# A minibinder against a SPOR domain-containing protein

The target was a SPOR domain-containing protein from the Parcubacteria group, and the sequence used may represent a single domain of it. Its binding site combined a helix rich in basic side chains with neighbouring loops and a strand bearing acidic and aromatic ones. The binder had 93 residues.

Target sequence: MKKTEEKRVWRLEGYDTFEGGHDAFYPIEGEYESESAAQTAARQRLKKLERSQPSSSSGGQSSTGIQDRVYIVRPNGEKYRFSG

Starting binder: GLNWIRIEVKSLLKESDLKKIKKRVKPLERRIIDILVMFDDPESPIAVKLTRIAQHLDEILYILHVGEQNGIPDRIVLSKIRTNLNQILVILQ

Folding the sequences together gives this model.
Amino acid sequence: MKKTEEKRVWRLEGYDTFEGGHDAFYPIEGEYESESAAQTAARQRLKKLERSQPSSSSGGQSSTGIQDRVYIVRPNGEKYRFSG
Amino acid sequence: GLNWIRIEVKSLLKESDLKKIKKRVKPLERRIIDILVMFDDPESPIAVKLTRIAQHLDEILYILHVGEQNGIPDRIVLSKIRTNLNQILVILQ
Repeated sequence: MKKTEEKRVWRLEGYDTFEGGHDAFYPIEGEYESESAAQTAARQRLKKLERSQPSSSSGGQSSTGIQDRVYIVRPNGEKYRFSG
Repeated sequence: GLNWIRIEVKSLLKESDLKKIKKRVKPLERRIIDILVMFDDPESPIAVKLTRIAQHLDEILYILHVGEQNGIPDRIVLSKIRTNLNQILVILQ
């Protein structure tokens, strides 16, 4: 049999900035087949977070803000904060 | 419906321990946000209500955060929290 390509999926995680620390990450539903698709979904999630957790009442995405953050998880498990 | 939110908010109004309030408010907010991301139309009446409720819950968390950072007396923090909880009940009328 020939080669079998592994399925490469990107995922999103939320980060509970109010809790903080390593245990603050939580899964966000969805799998994506490219980094560009994951970034588009992350951007939409940030828009929803700004609506429900407004910067005026939470400090937003600033260093002292408690608005939830969004991370993109690459297929190899590496994750990074998506800021926009 | 939204009755499960009303039940939790009424219960939170009876709580005076800020740590217990924090422990219960964050999961409530997250559940509502997760529901909101599933709406196609953010302007639907239910989505608008849930958005307003989530905003009040987020305000409560910010009040808790600021109160801890600045050493604000618990009674003052609690009063501001209860104001927000009562506004959620108004939204749910």

All structures and outcomes here were predicted by computation, and none was checked by experiment.

The binder's helices 2 and 3 and the loop between them formed the starting interface. On the target they met the helix carrying Arg45, Lys48, Leu49, Arg51 and Ser52, the adjoining Gln53, and a region including Asp16, Phe18, Glu19, Tyr26, Ile66 and Asp68. Each candidate carried substitutions in the binder and was compared with the incumbent, the best design up to that point.

## The connecting loop and its flanking helices

With aspartate in place of Pro42 and leucine in place of His65, the complex was predicted to be much tighter than with the starting design. Pro42 had offered the target's Arg51 a backbone hydrogen bond. Aspartate instead formed salt bridges with both Lys48 and Arg51, and the binder's Phe39 gained a backbone hydrogen bond to Lys48. Leu65 only grazed the target's Phe18 and Ile66, against which histidine had packed. Charge pairing seemed the likelier source of the gain, although neither substitution was tried alone. Both were carried forward.

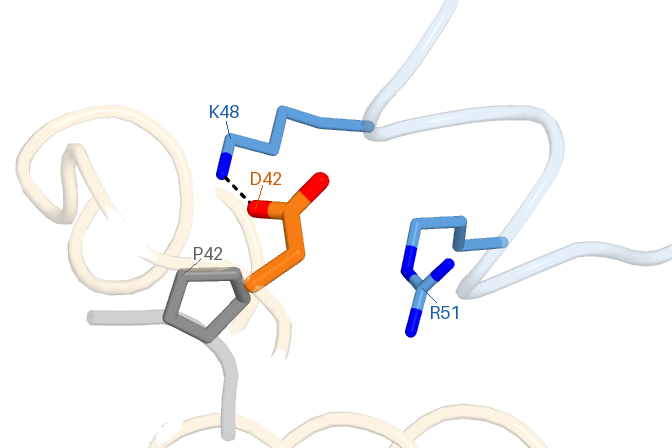
Aspartate in place of Pro42 near the target's Lys48 and Arg51, with the old side chain gray, the new one orange and target residues blue. Only one of the repeated predictions is pictured each time, with dashes for its possible hydrogen bonds; a bond that most other predictions lack is treated as absent in the text.

Glutamine in place of Glu29, with threonine in place of Ile33, greatly weakened predicted binding. Gln29 lost the hydrogen bond to the target's Gln53. Isoleucine had covered the target's Leu49, Ser52 and Gln53, whereas the smaller, polar threonine packed only on Leu49 and hydrogen-bonded to Ser52. That bond probably made poor compensation for the lost nonpolar surface.

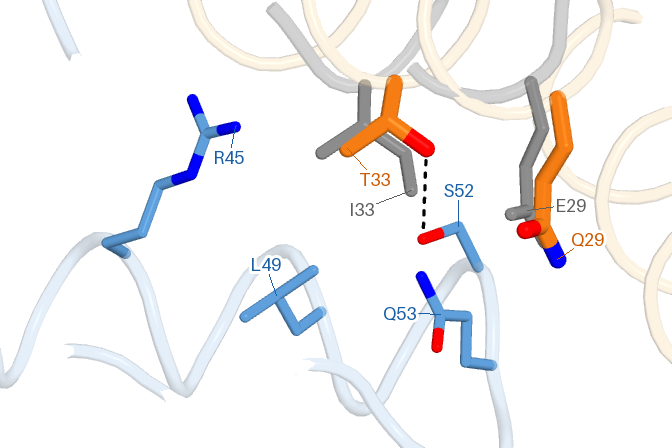
Threonine in place of Ile33 and glutamine in place of Glu29, with the target's Arg45, Leu49, Ser52 and Gln53.

Predicted binding with asparagine in place of Glu43 and glycine in place of Ser44 held roughly steady, and the incumbent stayed. Asn43 gave up the salt bridge to the target's Arg51, while position 44 made no lasting contact either way. The bridge may have been dispensable because the binder's Asp42 already engaged that arginine.

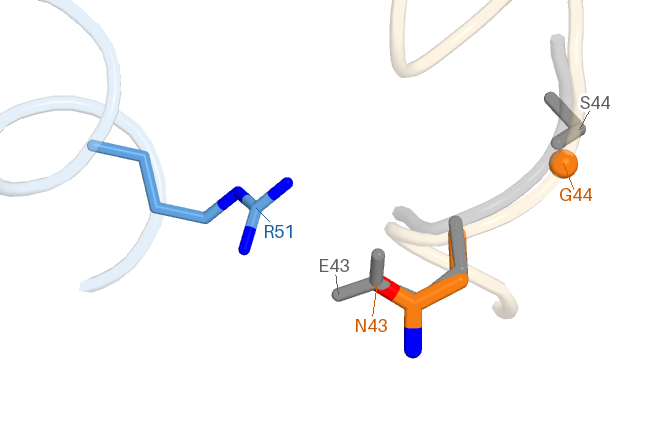
Asparagine in place of Glu43 and glycine in place of Ser44, beside the target's Arg51.

## The helices and their charged partners

For tyrosine in place of Lys26 and lysine in place of Gln55, the computed consequence was a large loss. The candidate could not be placed reliably on the target, so only the old contacts offered clues. Lys26 had paired with the target's Asp16 and Asp68, which a neutral ring could not do. Gln55 had hydrogen-bonded to the backbone of the target's Arg51, where another positive charge may have been unwelcome.

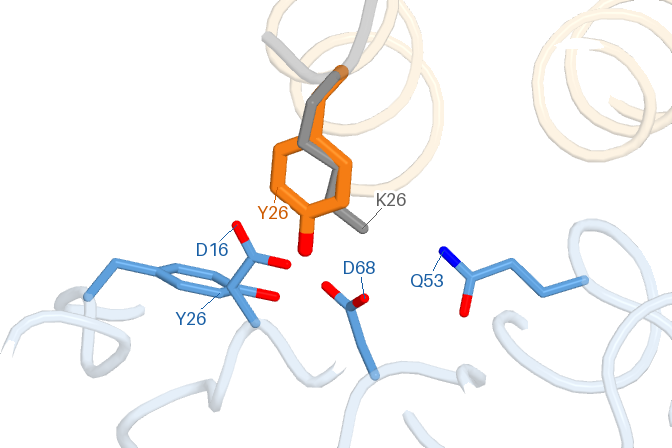
Tyrosine in place of the binder's Lys26, with the target's Asp16, Tyr26, Gln53 and Asp68.

For the candidate with lysine in place of Val37 and asparagine in place of Asp58, predicted affinity fell. Valine had rested against the target's Arg45 and Lys48, but lysine found no stable contact, plausibly because like charges repelled. Asn58 lost a hydrogen bond to the target's Ser58, and the binder's Asp42 lost its salt bridge to the target's Lys48.

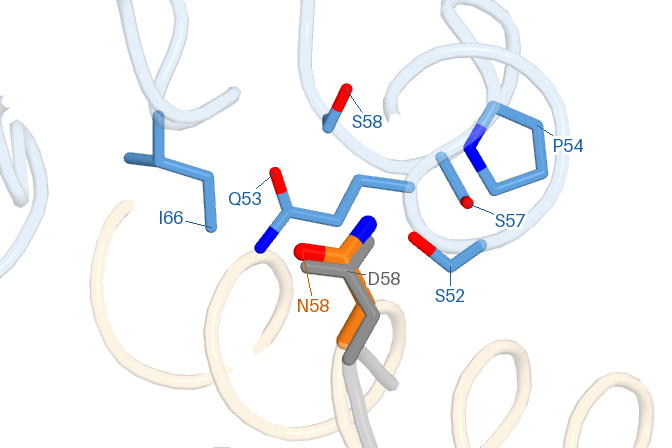
Asparagine in place of Asp58, with the target's Ser52, Gln53, Pro54, Ser57, Ser58 and Ile66.

With phenylalanine in place of Lys22 and tryptophan in place of Leu65, the design was expected to be an inferior binder. Phe22 packed on the target's Phe18 as lysine had, and Trp65 made fuller contact with the target's Phe18 and Ile66 than leucine. These contacts did not explain the decline, though the binder's Asp42 did lose its packing against the target's Lys48.

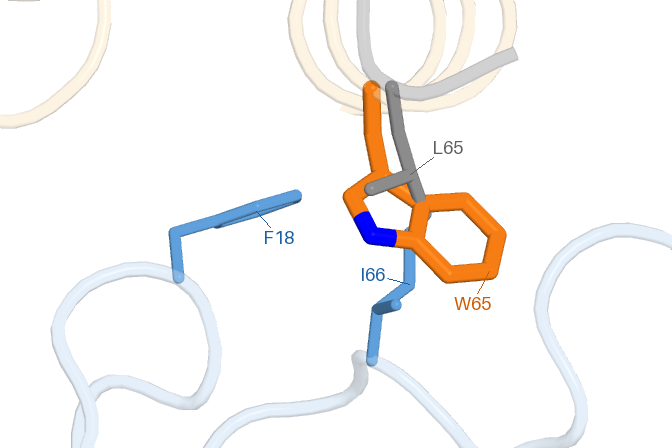
Tryptophan in place of Leu65, beside the target's Phe18 and Ile66.

The complex bearing tyrosine in place of both Ile33 and Thr51 was predicted to be far looser than the incumbent's. No dependable arrangement emerged. Both original residues had sat against the target helix, isoleucine on Leu49 and Ser52 and threonine on Arg51, so the large rings may simply have lacked room.

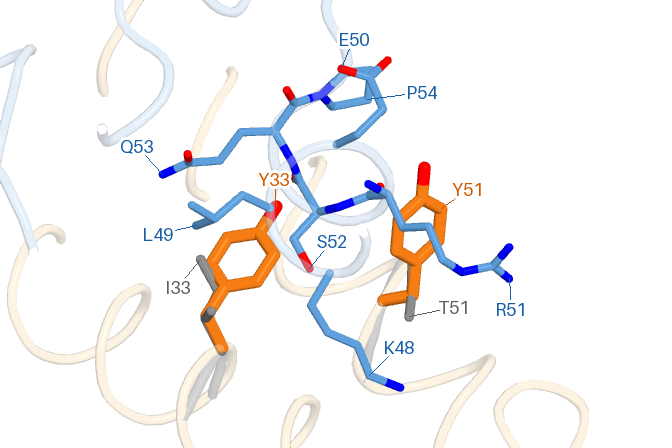
Tyrosines in place of Ile33 and Thr51, laid onto the incumbent's pose beside target residues Lys48 through Pro54.

Arginine in place of Glu29, with glutamate in place of Asp34, sharply weakened modelled binding. Glu34 preserved the salt bridge to the target's Arg45. Arg29 left the target's Gln53 to pair with Asp16 and Asp68 and pack on Phe18, while the binder's Lys26 lost its own bridge to Asp16. The new ion pairs thus appeared to displace an existing one.

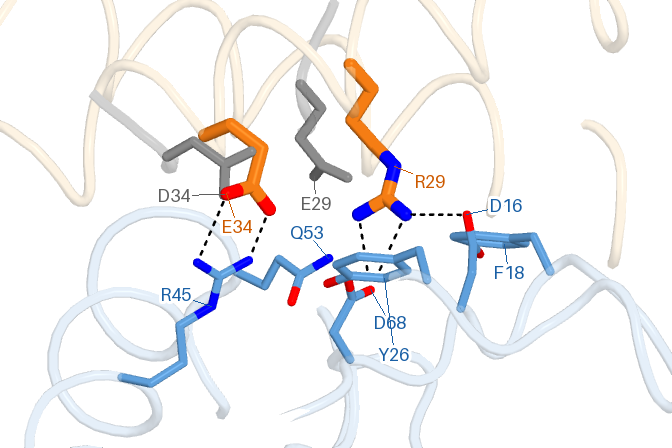
Arginine in place of Glu29 and glutamate in place of Asp34, with the target's Asp16, Phe18, Tyr26, Arg45, Gln53 and Asp68.

## Around the target's Phe18 and Gln53

Predicted binding with aspartate in place of Glu29 and methionine in place of Leu61 worsened greatly, and the binder's position became uncertain. Aspartate retained the negative charge that had lain near the target's Asp68, but had less reach for bonding to Gln53. Methionine put a more flexible chain where leucine had packed on the target's Phe18. Either could have contributed.

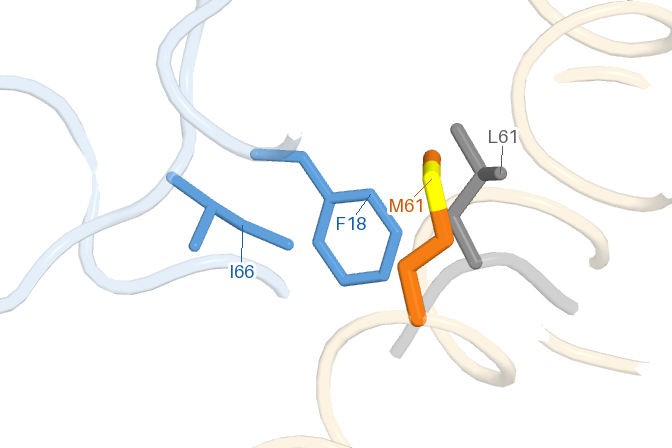
Methionine in place of Leu61, near the target's Phe18 and Ile66.

The predicted result of glutamine in place of Arg30 and phenylalanine in place of Tyr62 was a loss. Phe62 reproduced tyrosine's packing on the target's Ser58 and Ile66. Gln30 stayed against the target's Tyr26 and added a hydrogen bond to it, but surrendered the salt bridge to Asp16, which was the more plausible cost.

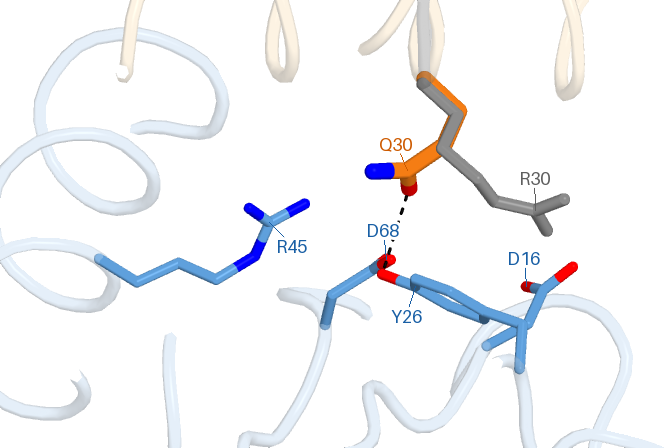
Glutamine in place of Arg30, with the target's Asp16, Tyr26, Arg45 and Asp68.

With phenylalanine in place of Leu61 and lysine in place of Tyr62, computed affinity stayed about level, and the incumbent was retained. Phe61 maintained the nonpolar contact with the target's Phe18. Lys62 packed on the target's Ser57 instead of Ser58 and Ile66, suggesting that position 62 did not strictly need a ring.

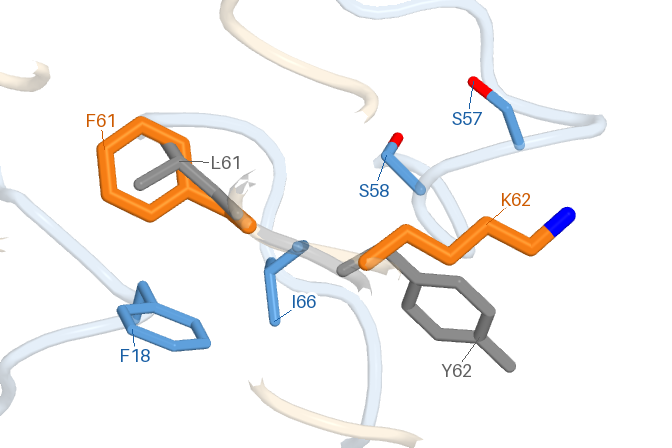
Lysine in place of Tyr62 and phenylalanine in place of Leu61, with the target's Phe18, Ser57, Ser58 and Ile66.

Given lysine in place of Glu29 and isoleucine in place of Ala54, the candidate was expected to be a far poorer binder. Its docking was too uncertain to interpret. Lysine might have competed for the target's acidic residues, as arginine seemed to, and isoleucine might have crowded the target's Ser52, where alanine had fitted.

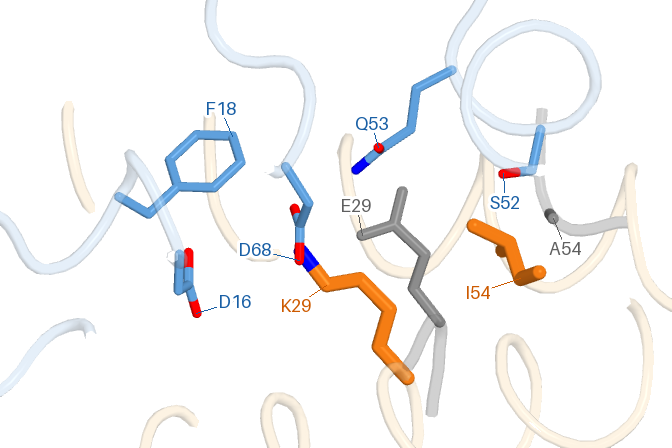
Lysine in place of Glu29 and isoleucine in place of Ala54, with the target's Asp16, Phe18, Ser52, Gln53 and Asp68.

With proline in place of Glu29 and isoleucine in place of Thr51, the modelled complex was much looser and had no well-defined geometry. Proline lacks a backbone amide hydrogen and may have distorted helix 2, besides removing the side-chain bond to the target's Gln53. Isoleucine added bulk where threonine had met the target's Arg51.

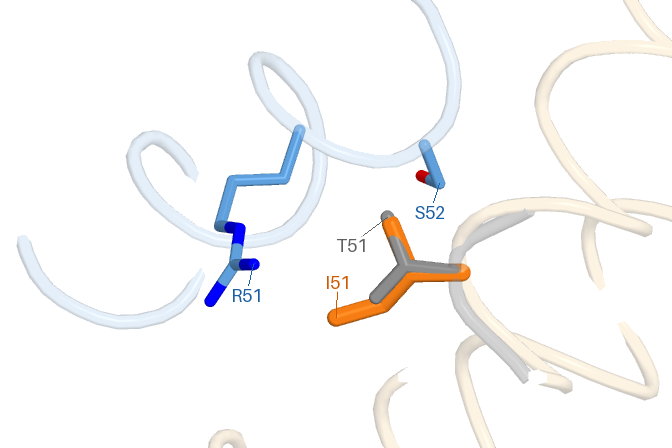
Isoleucine in place of Thr51, beside the target's Arg51 and Ser52.

Leucine in place of Lys26, with alanine in place of Arg30, severely weakened predicted binding and left no trustworthy pose. The pair removed both positive charges that had engaged the target's Asp16, along with the bridge to Asp68. The acidic patch was presumably left without partners.

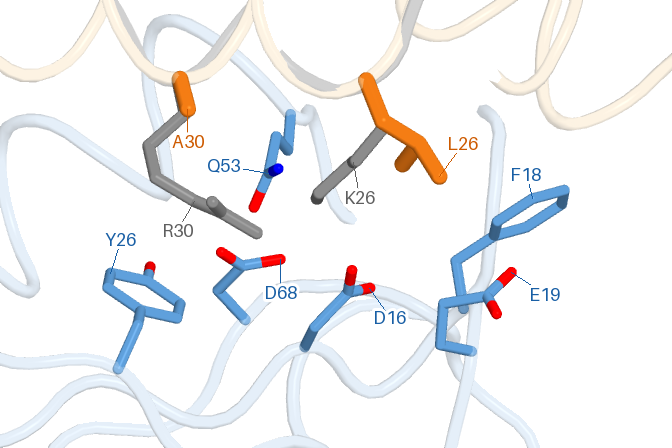
Leucine in place of Lys26 and alanine in place of Arg30, laid onto the incumbent's pose near the target's Asp16, Phe18, Glu19, Tyr26 and Asp68.

Expected binding with serine in place of both Gln55 and Leu61 worsened markedly. Ser55 lost the hydrogen bond to the backbone of the target's Arg51 and only brushed Ser52, probably for want of length. Ser61 still met the target's Phe18 but offered it little nonpolar surface.

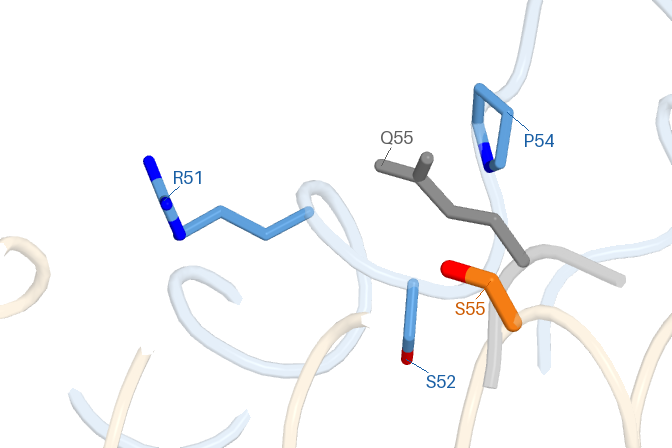
Serine in place of Gln55, with the target's Arg51, Ser52 and Pro54.

## The helical faces and the periphery

For phenylalanine in place of Glu29 and isoleucine in place of Leu61, the predicted consequence was a gain. Phe29 gave up the hydrogen bond to the target's Gln53 but spread across Leu49, Ser52 and Gln53, and it removed the negative charge near Asp68. Ile61 kept the contact with the target's Phe18. The binder's Ile33 shifted toward the target's Arg45 and Lys48, and Lys26 exchanged the target's Asp68 for Glu19. Since the other replacements for Glu29 had all appeared in poorer candidates, broad nonpolar packing seemed a better explanation than charge removal alone, though Ile61 may have shared the credit. This candidate became the incumbent.

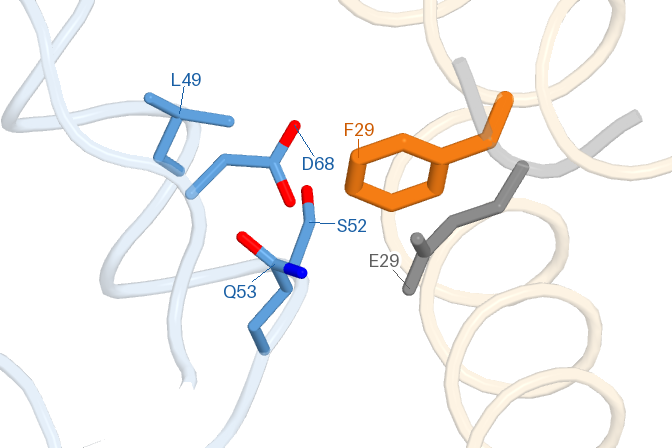
Phenylalanine in place of Glu29, with the target's Leu49, Ser52, Gln53 and Asp68.

With serine in place of Gly1 and threonine in place of Ile46, predicted affinity rose. Neither position touched the target consistently before or after, so the contacts gave no explanation. Both substitutions were kept.

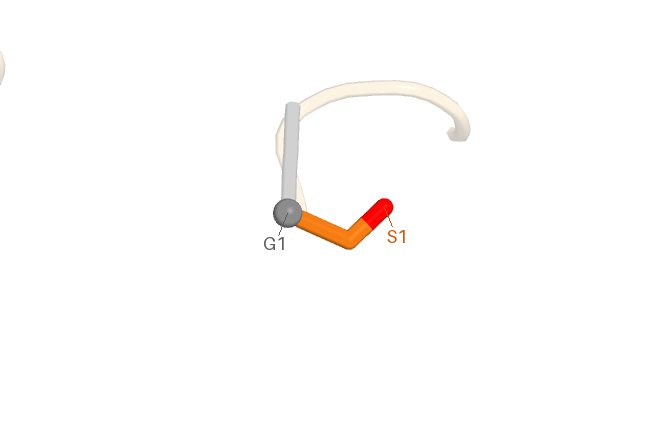
Serine in place of Gly1, with no target residue close enough to be drawn.

With histidine in place of Lys22 and valine in place of Ile33, the design was predicted to be a much weaker binder. His22 no longer held the target's Phe18, and Val33, one carbon smaller than isoleucine, lost the target's Arg45 and Leu49. The pose shifted, parting the binder's Phe29 from Leu49 and its Asp42 from the target's Arg51. Shorter side chains may have left helix 2 poorly seated.

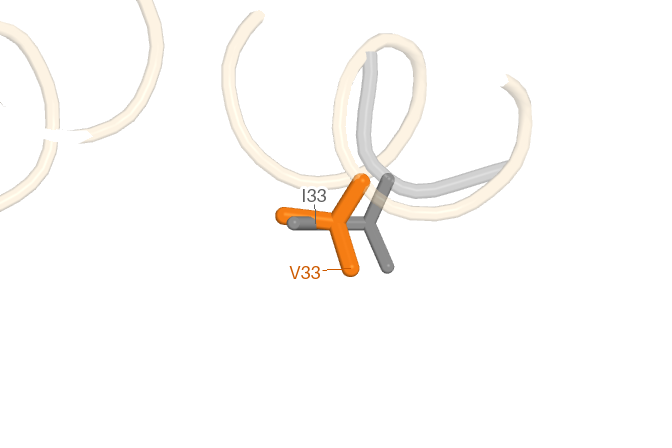
Valine in place of Ile33, with the incumbent laid onto the new pose and no target residue close enough to be drawn.

## The interface as a whole

The best design carried Ser1, Phe29, Asp42, Thr46, Ile61 and Leu65. It was predicted to bind far better than the starting design, with a confidently modelled interface.

Final binder: SLNWIRIEVKSLLKESDLKKIKKRVKPLFRRIIDILVMFDDDESPTAVKLTRIAQHLDEIIYILLVGEQNGIPDRIVLSKIRTNLNQILVILQ

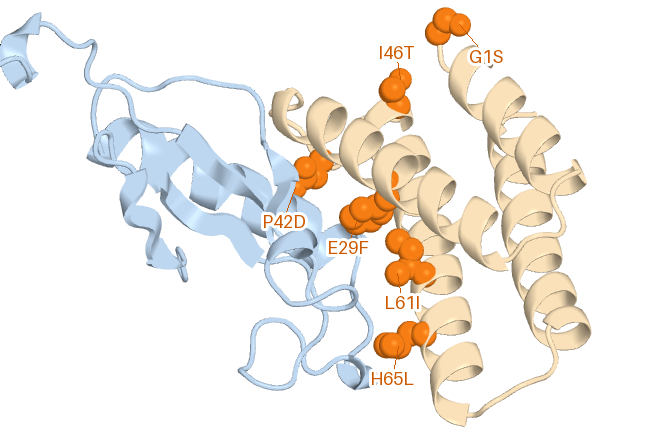
The final complex, with the target pale blue, the binder pale orange and side chains that differ from the start as orange spheres.

The predictions favored opposite charges on the two sides of the site. The target's basic helix suited acidic binder residues, with Asp42 against Lys47, Lys48 and Arg51 and Asp34 against Arg45. The target's Asp16 and Glu19 suited the binder's basic Lys26, with Arg30 also engaging Asp16.

Between these regions, the models preferred nonpolar packing by the binder's Phe29, Ile33 and Val37 along the target helix, with Gln55 reaching its backbone and Asp58 bonding to the target's Gln53. The target's Phe18 was covered by the binder's Lys22, Lys26, Ile61 and Leu65. Binder positions 43, 44 and 62 appeared more forgiving.

Because substitutions came in pairs, the cautions remained inferences. The predictions argued against removing the positive charges at binder positions 26 and 30, adding one at 29 or 37, shrinking or enlarging Ile33, shortening Gln55, and adding bulk at 51 or 54.